# Reading a nanobody interface on a DUF3224 protein

The surface this nanobody covers is a stretch of β-strands rich in aromatic side chains, bordered by loops and a short helix. It belongs to a DUF3224 domain-containing protein from Eurotiales. The structures and binding effects described here may be plausible, but all are computed rather than measured.

Target sequence: MALDGLNASVTSSYQMIYLPAGPDFEKDGSAVFVFTDLVESEDFEGRKGSFMTQGTGKFDATTYRVEGTFEIVPRSGKGDLGELFKEGGNGSFSSDGSNPSQVNYRFVLP

Starting nanobody: QVQLVESGGGLVQAGGSLRLSCAASGSTFNALLRGWYRQAPGKQRELVAAIYSDDNIYYADSVKGRFTLSRDNAKNTVYLQMNSLKPEDTAVYYCNVFGRVSYWGQGTQVTVSS

In silico complex, binder last:
């Protein structure tokens, strides 16, 4: 199951790696990162609770876009939302093509 | 939700200074970065300065030594002190908060007259 959009609070921790790497890059404010998220919601399609994700992402300063992929950490959550994801899953995020203020999420359950 | 409120733009003579502010309100989250972009007429929007989650600060080469990015965590506000302004600094300045949810301010005009 893939769910677009997320009515939730996200608390993130990052490990930053700044570019350039390799001979063709120049530092321009872009970065890759490893992250963990605590996702909490009062009403995620009628569910309340939390779950955690971990993954990697990239910020491209020239296009002001983010994108990345993650796994849902099994048994990491609370409430109905924690139960929904208790066996884990995976997903992705990327900046919206039409609205630069929006980042789109996709979740896949096992 | 995060709301961004920009202030401090305006008209200034070359060599002058302005201080831009970007106050964030709403739900607290750890941003990947907070900073300022600018866009002059007919040009691409460019990153001017950003502070990342590990407190490293990036400055574009065109502003190094003249602009200083800082933040006040108690006020959830980021500042861009712009000194020694030049006509080429004329642009709309946009504050931003980037993460897995991204927010932009509405922009504030900075005009530097010769």

Numbering runs sequentially along each chain, with no antibody scheme. Mutations are always in the binder. Each mutant is built on and compared with the baseline, the best design so far.

## Mutant 1

Problem: What does Asp54→Leu do in CDR2?

Solution: It brings a large predicted loss, with no reliable pose. The binder's Asp54 rests against target Met16 and Tyr18 and hydrogen-bonds to Tyr18. Leucine is similar in size but cannot make that bond, which may explain the loss.

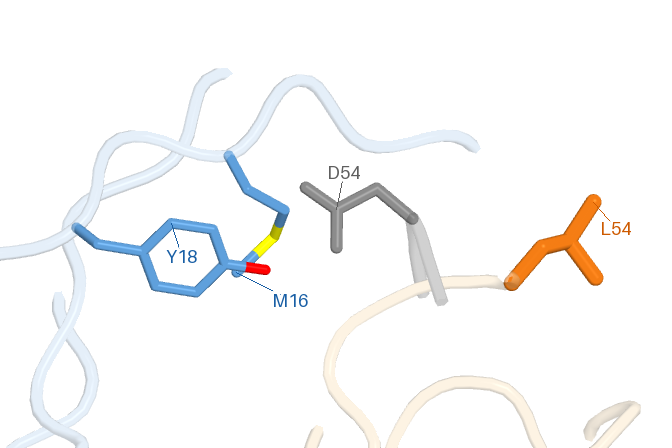
Asp54→Leu is overlaid on the baseline pose, with the old side chain gray, the new one orange and target Met16 and Tyr18 blue. The close-ups each come from a single predicted structure, whose polar contacts are dashed; the text counts only contacts that most of the models share.

## Mutant 2

Problem: How does Tyr52→Phe in CDR2 fare alongside Arg100→Phe and Val101→Leu in CDR3?

Solution: The mutant scores below the baseline. The binder's Phe52 gives up a hydrogen bond to the target's Gly29 backbone. Replacing Arg100 removes a salt bridge to target Asp37 and hydrogen bonds to Ser12 and Tyr14. The pose shifts, and the new CDR3 side chains reach hydrophobic target residues such as Leu3 and Val10. These contacts seem not to compensate, though no single mutation can be blamed.

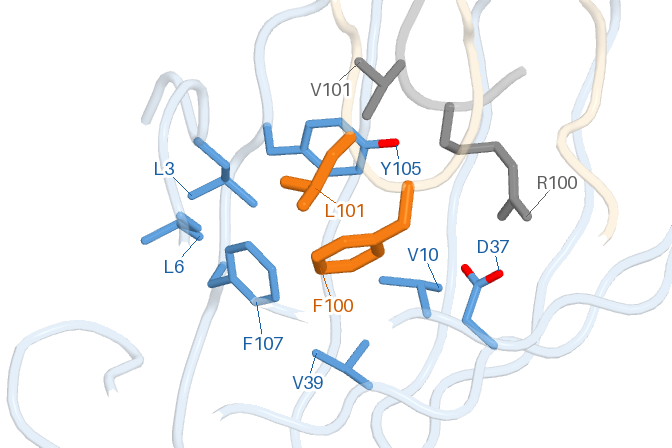
Arg100→Phe and Val101→Leu appear with target Leu3, Val10, Asp37 and Tyr105.

## Mutant 3

Problem: What happens with Asp54→Ser in CDR2?

Solution: The calculation strongly disfavors it and finds no dependable pose. Serine can hydrogen-bond, but it is shorter and uncharged, so it may not reach target Tyr18 as aspartate does.

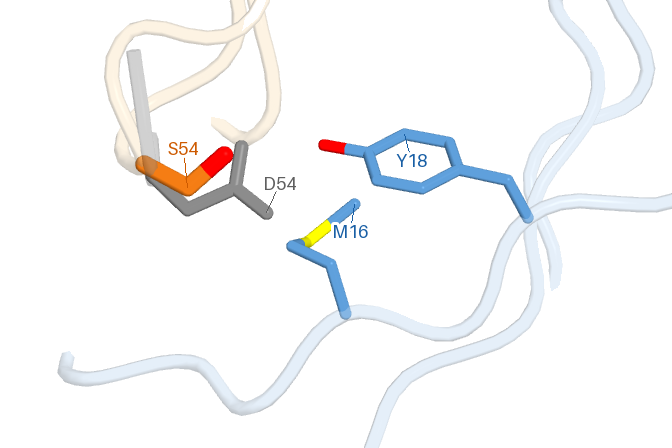
Asp54→Ser is overlaid on the baseline pose beside target Met16 and Tyr18.

## Mutant 4

Problem: How does Ala31→Leu in CDR1 compare?

Solution: It is expected to reduce affinity sharply, and the placement becomes uncertain. The binder's Ala31 only grazes target Tyr14, so lost contacts explain little. A larger side chain may disturb the loop.

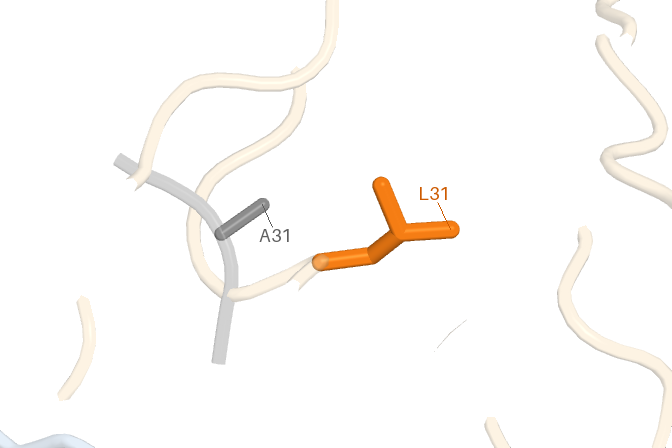
Ala31→Leu is shown with no target residue near enough to draw.

## Mutant 5

Problem: What comes of combining Ala31→Leu, Asp54→Lys and Ser102→His, one in each CDR?

Solution: This mutant is far less likely to bind, by the model, and has no trustworthy pose. It repeats the costly leucine and removes the aspartate that bonds to target Tyr18. The effect of His102, replacing a serine that touches target Ser101, cannot be separated out.

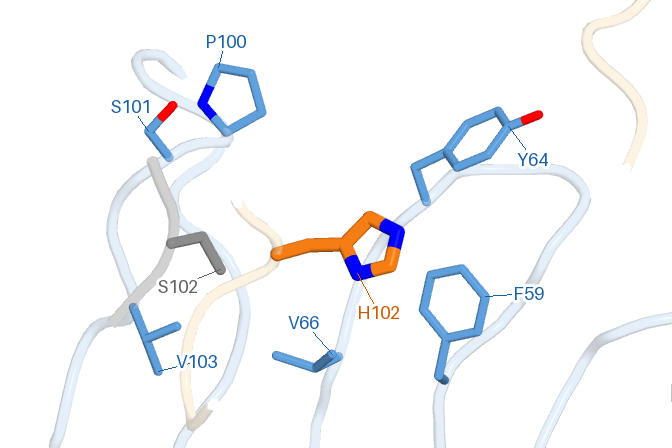
Ser102→His appears with target Phe59, Tyr64, Pro100 and Ser101.

## Mutant 6

Problem: What follows from Ser27→Tyr in CDR1 with Ser53→Val and Asp54→Met in CDR2?

Solution: The predicted loss is large, and no pose is convincing. In the baseline, the binder's Ser27 has no steady contact and Ser53 lies against target Tyr14. Losing Asp54 could suffice, judging from its single mutants.

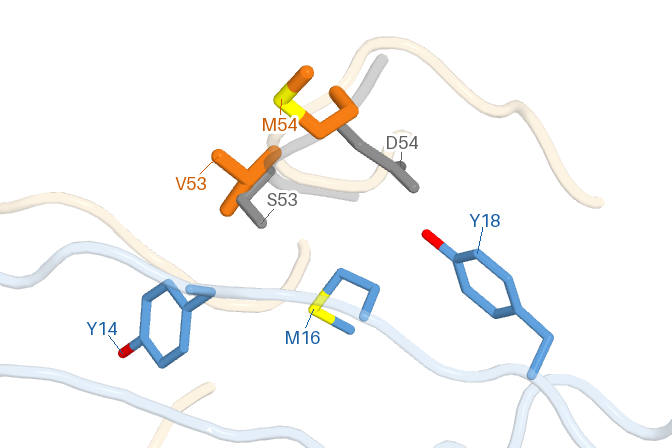
Asp54→Met and Ser53→Val are overlaid on the baseline pose near target Tyr14, Met16 and Tyr18.

## Mutant 7

Problem: What is the effect of Ser53→His in CDR2?

Solution: It scores about level with the baseline and is not kept. Histidine leans on target Tyr14 as serine does, and the binder's Tyr58 adds a contact with target Lys27. The position seems to have room for a ring without rewarding it.

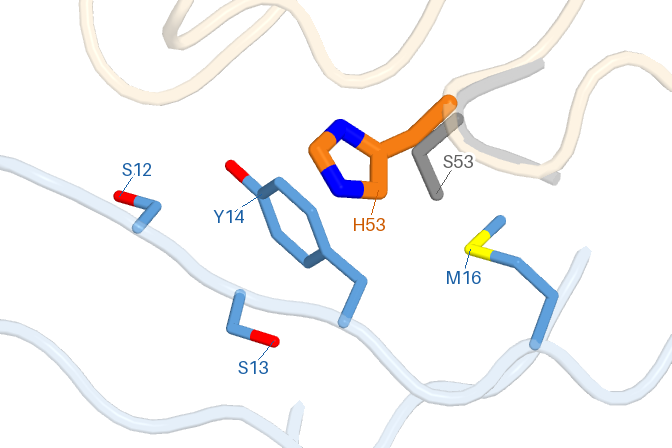
Ser53→His appears with target Ser12, Tyr14 and Met16.

## Mutant 8

Problem: What does Phe29→Ser do in CDR1?

Solution: It is expected to enhance affinity and becomes the baseline. The phenylalanine has no steady target contact. Serine hydrogen-bonds to the target's Val10 backbone, touches Thr11 and pairs backbone to backbone with Ser12. The binder's Asn30 trades its bond to target Ser12 for packing on Val10. A small polar residue apparently lets the loop settle along this strand.

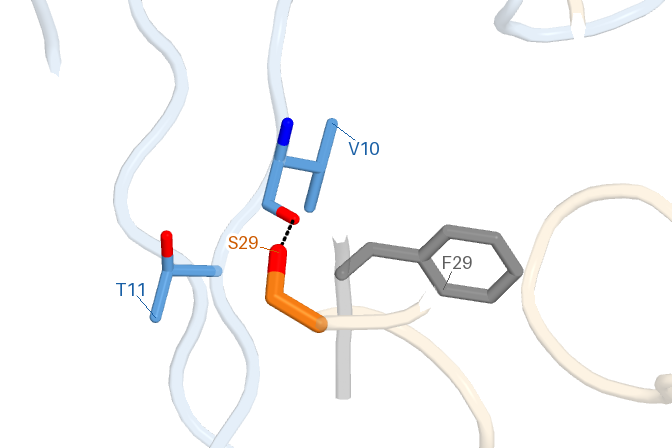
Phe29→Ser appears with target Val10 and Thr11.

## Mutant 9

Problem: How does Asp54→His fare in CDR2?

Solution: It scores far below the baseline, without a reliable pose. Histidine offers hydrogen bonding but differs in shape and charge. The site beside target Met16 and Tyr18 seems to prefer a compact carboxylate.

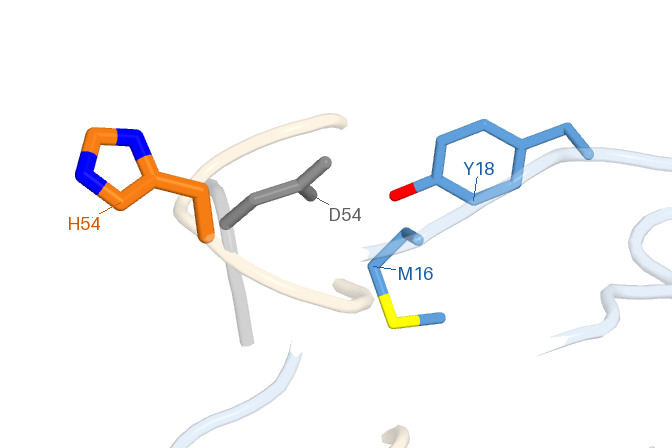
Asp54→His is overlaid on the baseline pose beside target Met16 and Tyr18.

## Mutant 10

Problem: What happens with Ala31→Asn in CDR1?

Solution: The calculation heavily disfavors it. The binder shifts, so position 31 brushes target Tyr18 instead of Tyr14, and its Ser29 loses the bonds to target Val10 and Ser12. Polar asparagine and nonpolar leucine both do poorly here, suggesting that size is the limit.

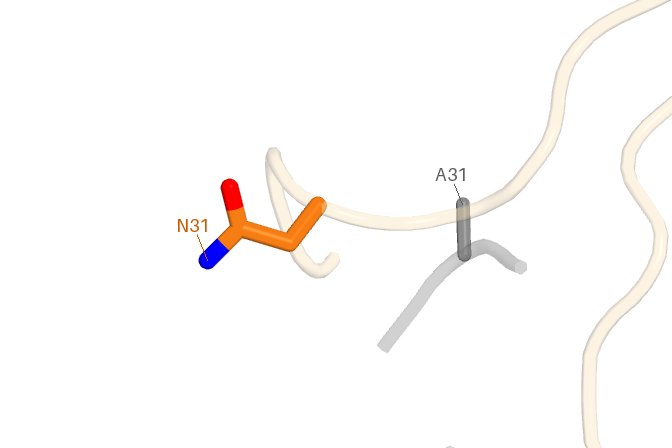
Ala31→Asn is shown with the old binder overlaid on the new pose and no target residue close enough to draw.

## Mutant 11

Problem: How do Ser29→Thr and Leu32→Gly in CDR1 combine with Tyr58→Arg in CDR2?

Solution: Together they give a large predicted loss. In a shifted pose, the binder's Thr29 makes no steady contact, and Arg58 moves from target Lys27, Asp28 and Gly29 to Phe25. Glycine cannot replace Leu32's packing against target Tyr14, Met16, Phe33 and Phe59. Emptying that hydrophobic patch is a plausible cause, though it is not tested alone.

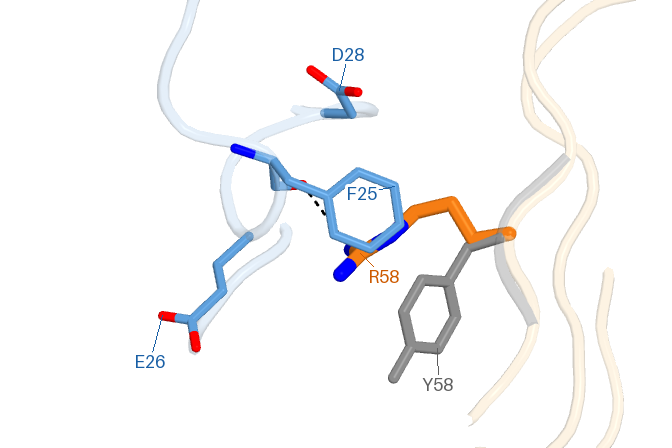
Tyr58→Arg appears with target Phe25, Glu26 and Asp28, the old binder overlaid on the new pose.

## Mutant 12

Problem: What is the effect of Ser102→Ala in CDR3?

Solution: The mutant is more likely to bind, by the model, and is carried forward. Where serine simply touches target Ser101, alanine hydrogen-bonds to it through the main chain. The binder's Trp104 gains target Asn99 and its Tyr52 gains Met16, while its Arg100 leaves Tyr105. Dropping the hydroxyl may let the backbones align better.

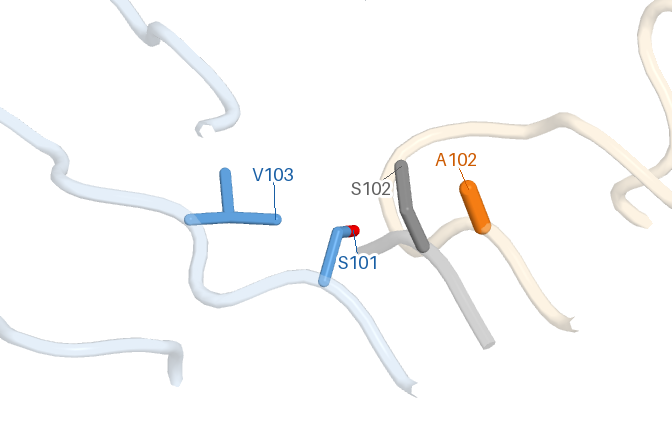
Ser102→Ala appears with target Ser101 and Val103.

## Mutant 13

Problem: What comes of Gly99→Thr, Arg100→Phe and Ala102→Ser, all in CDR3?

Solution: They are expected to reduce affinity greatly, and the binder adopts a different pose. Its Thr99 and Phe100 lie on target Tyr14, with Phe100 also reaching Phe33, Phe35 and Val66. The salt bridge to target Asp37 and the backbone pairing with Ser101 both disappear. The added packing seems a poor exchange, though the individual effects are unresolved.

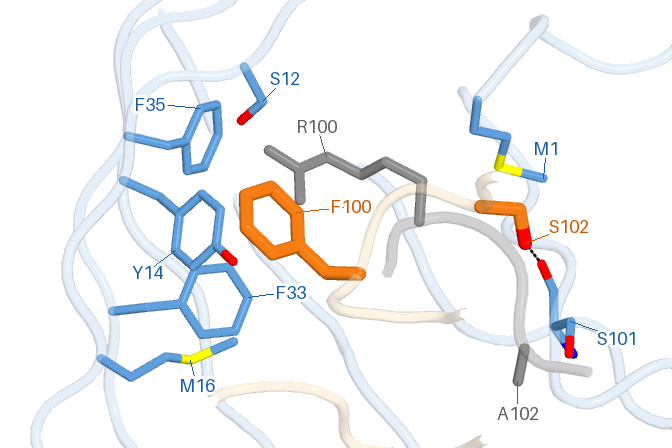
Arg100→Phe and Ala102→Ser appear with target Tyr14, Phe33, Phe35 and Ser101.

## Mutant 14

Problem: How do Asp54→Val and Asn56→Met in CDR2 fare with Ala102→Met in CDR3?

Solution: The mutant scores far below the baseline. Both CDR2 positions lose their hold on target Tyr18, and the binder's Met102 moves from target Ser101 to Phe59. The shift also pulls its Leu32 off target Tyr14, Met16 and Phe33. Removing Asp54 is again a suspect.

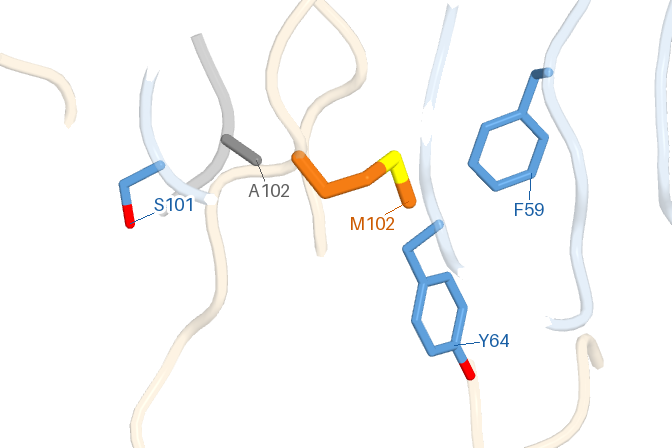
Ala102→Met appears with target Phe59, Tyr64 and Ser101.

## Mutant 15

Problem: What follows from Tyr52→Phe and Tyr58→Phe in CDR2 with Phe98→Ile in CDR3?

Solution: The result is a predicted gain, and all three enter the baseline. The binder's two CDR2 rings give up hydrogen bonds to the target's Gly29 and Lys27 backbones, and both now meet target Phe25. Phe52 also trades target Tyr18 for Phe59, while Ile98 preserves packing on target Phe59 and Tyr64. A fuller hydrophobic cluster may be responsible, but the credit belongs to the set.

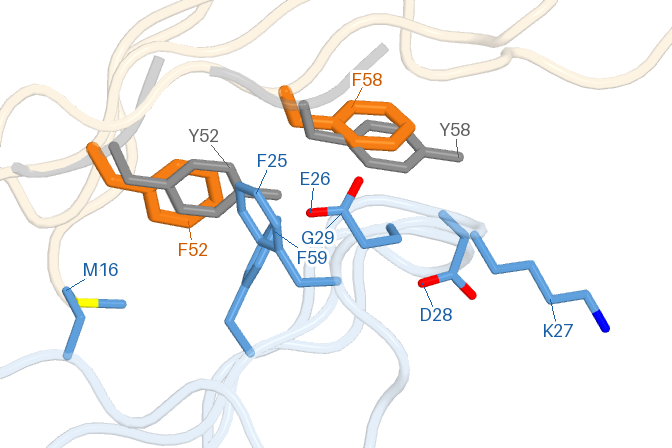
Tyr52→Phe and Tyr58→Phe appear with target Met16, Phe25, Lys27, Gly29 and Phe59.

## Mutant 16

Problem: What does Phe52→Leu do in CDR2?

Solution: It is much less likely to bind, by the model, and its pose is uncertain. The binder's Phe52 contacts target Met16, Phe25 and Phe59. Leucine is also hydrophobic but probably cannot span them as a flat ring does.

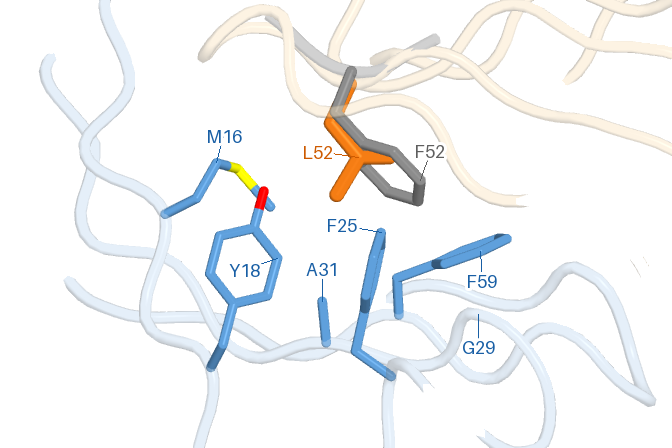
Phe52→Leu is overlaid on the baseline pose near target Met16, Phe25 and Phe59.

## Mutant 17

Problem: How does Phe52→Tyr in CDR2 compare?

Solution: The predicted change is negligible, and phenylalanine stays. Tyrosine keeps target Phe25 and Phe59, loses Met16 and regains the bond to the Gly29 backbone. The ring thus appears to matter more than the hydroxyl, and the gain in mutant 15 probably owes more to the other mutations.

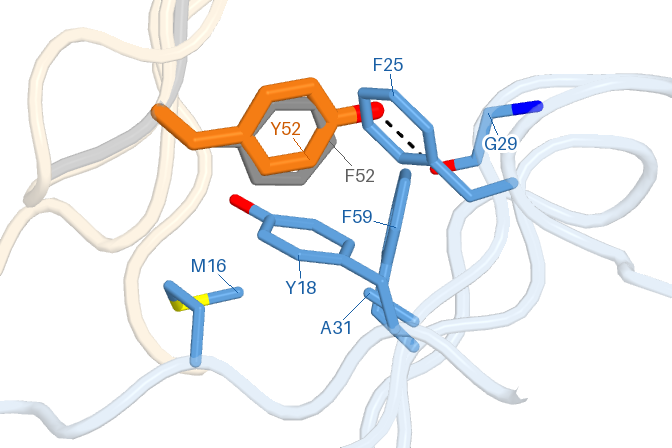
Phe52→Tyr appears with target Met16, Phe25, Gly29 and Phe59.

## Mutant 18

Problem: What happens with Arg100→Lys in CDR3?

Solution: The calculation strongly disfavors it, leaving no dependable pose. The binder's arginine forms a salt bridge with target Asp37, hydrogen-bonds to Tyr14 and packs against Phe93 and Val103. Lysine keeps the charge but lacks the flat guanidinium group that probably lets one residue do all this.

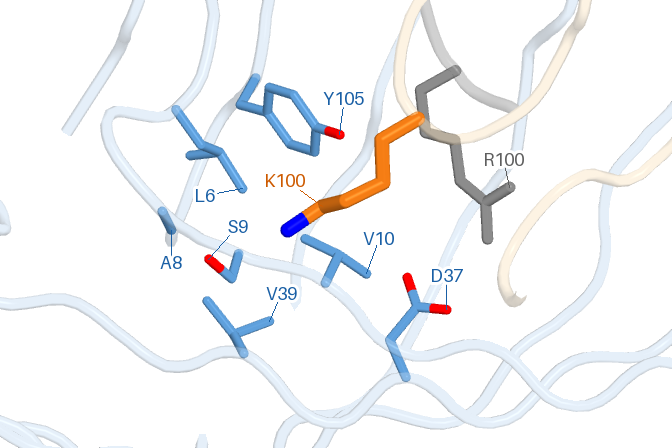
Arg100→Lys is overlaid on the baseline pose near target Val10, Asp37 and Tyr105.

## The best design

Mutant 15 is the best overall, scoring far above the start with a confidently modelled interface. It carries Phe29→Ser, Tyr52→Phe, Tyr58→Phe, Phe98→Ile and Ser102→Ala.

Final sequence: QVQLVESGGGLVQAGGSLRLSCAASGSTSNALLRGWYRQAPGKQRELVAAIFSDDNIFYADSVKGRFTLSRDNAKNTVYLQMNSLKPEDTAVYYCNVIGRVAYWGQGTQVTVSS

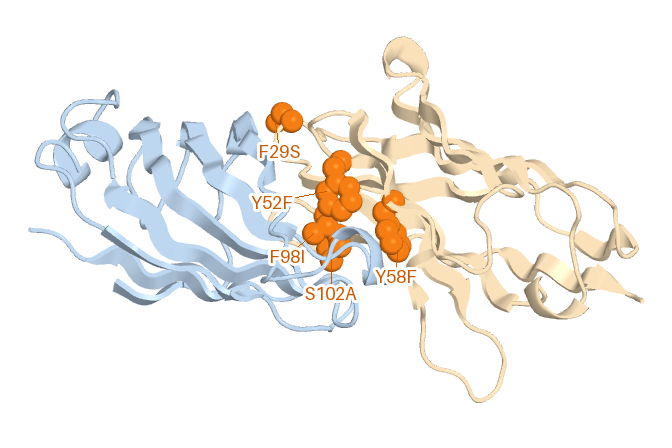
The final complex shows the target in pale blue, the binder in pale orange and the side chains changed from the start as orange spheres.

## What this target wants

The predictions favor two specific polar anchors on the binder: Asp54 facing target Tyr18, and Arg100 facing target Asp37 and Tyr14. They also favor hydrophobic cover for the target's Met16, Phe25, Phe59 and Tyr64. This comes from an aromatic ring at binder position 52, together with Leu32, Phe58 and Ile98, whose separate contributions are untested. At the edges, the binder's small Ser29 and Ala102 permit backbone pairing with target Ser12 and Ser101.

The calculations argue against enlarging the binder's Ala31, removing its ring at position 52, or replacing either anchor, even with another polar or like-charged residue.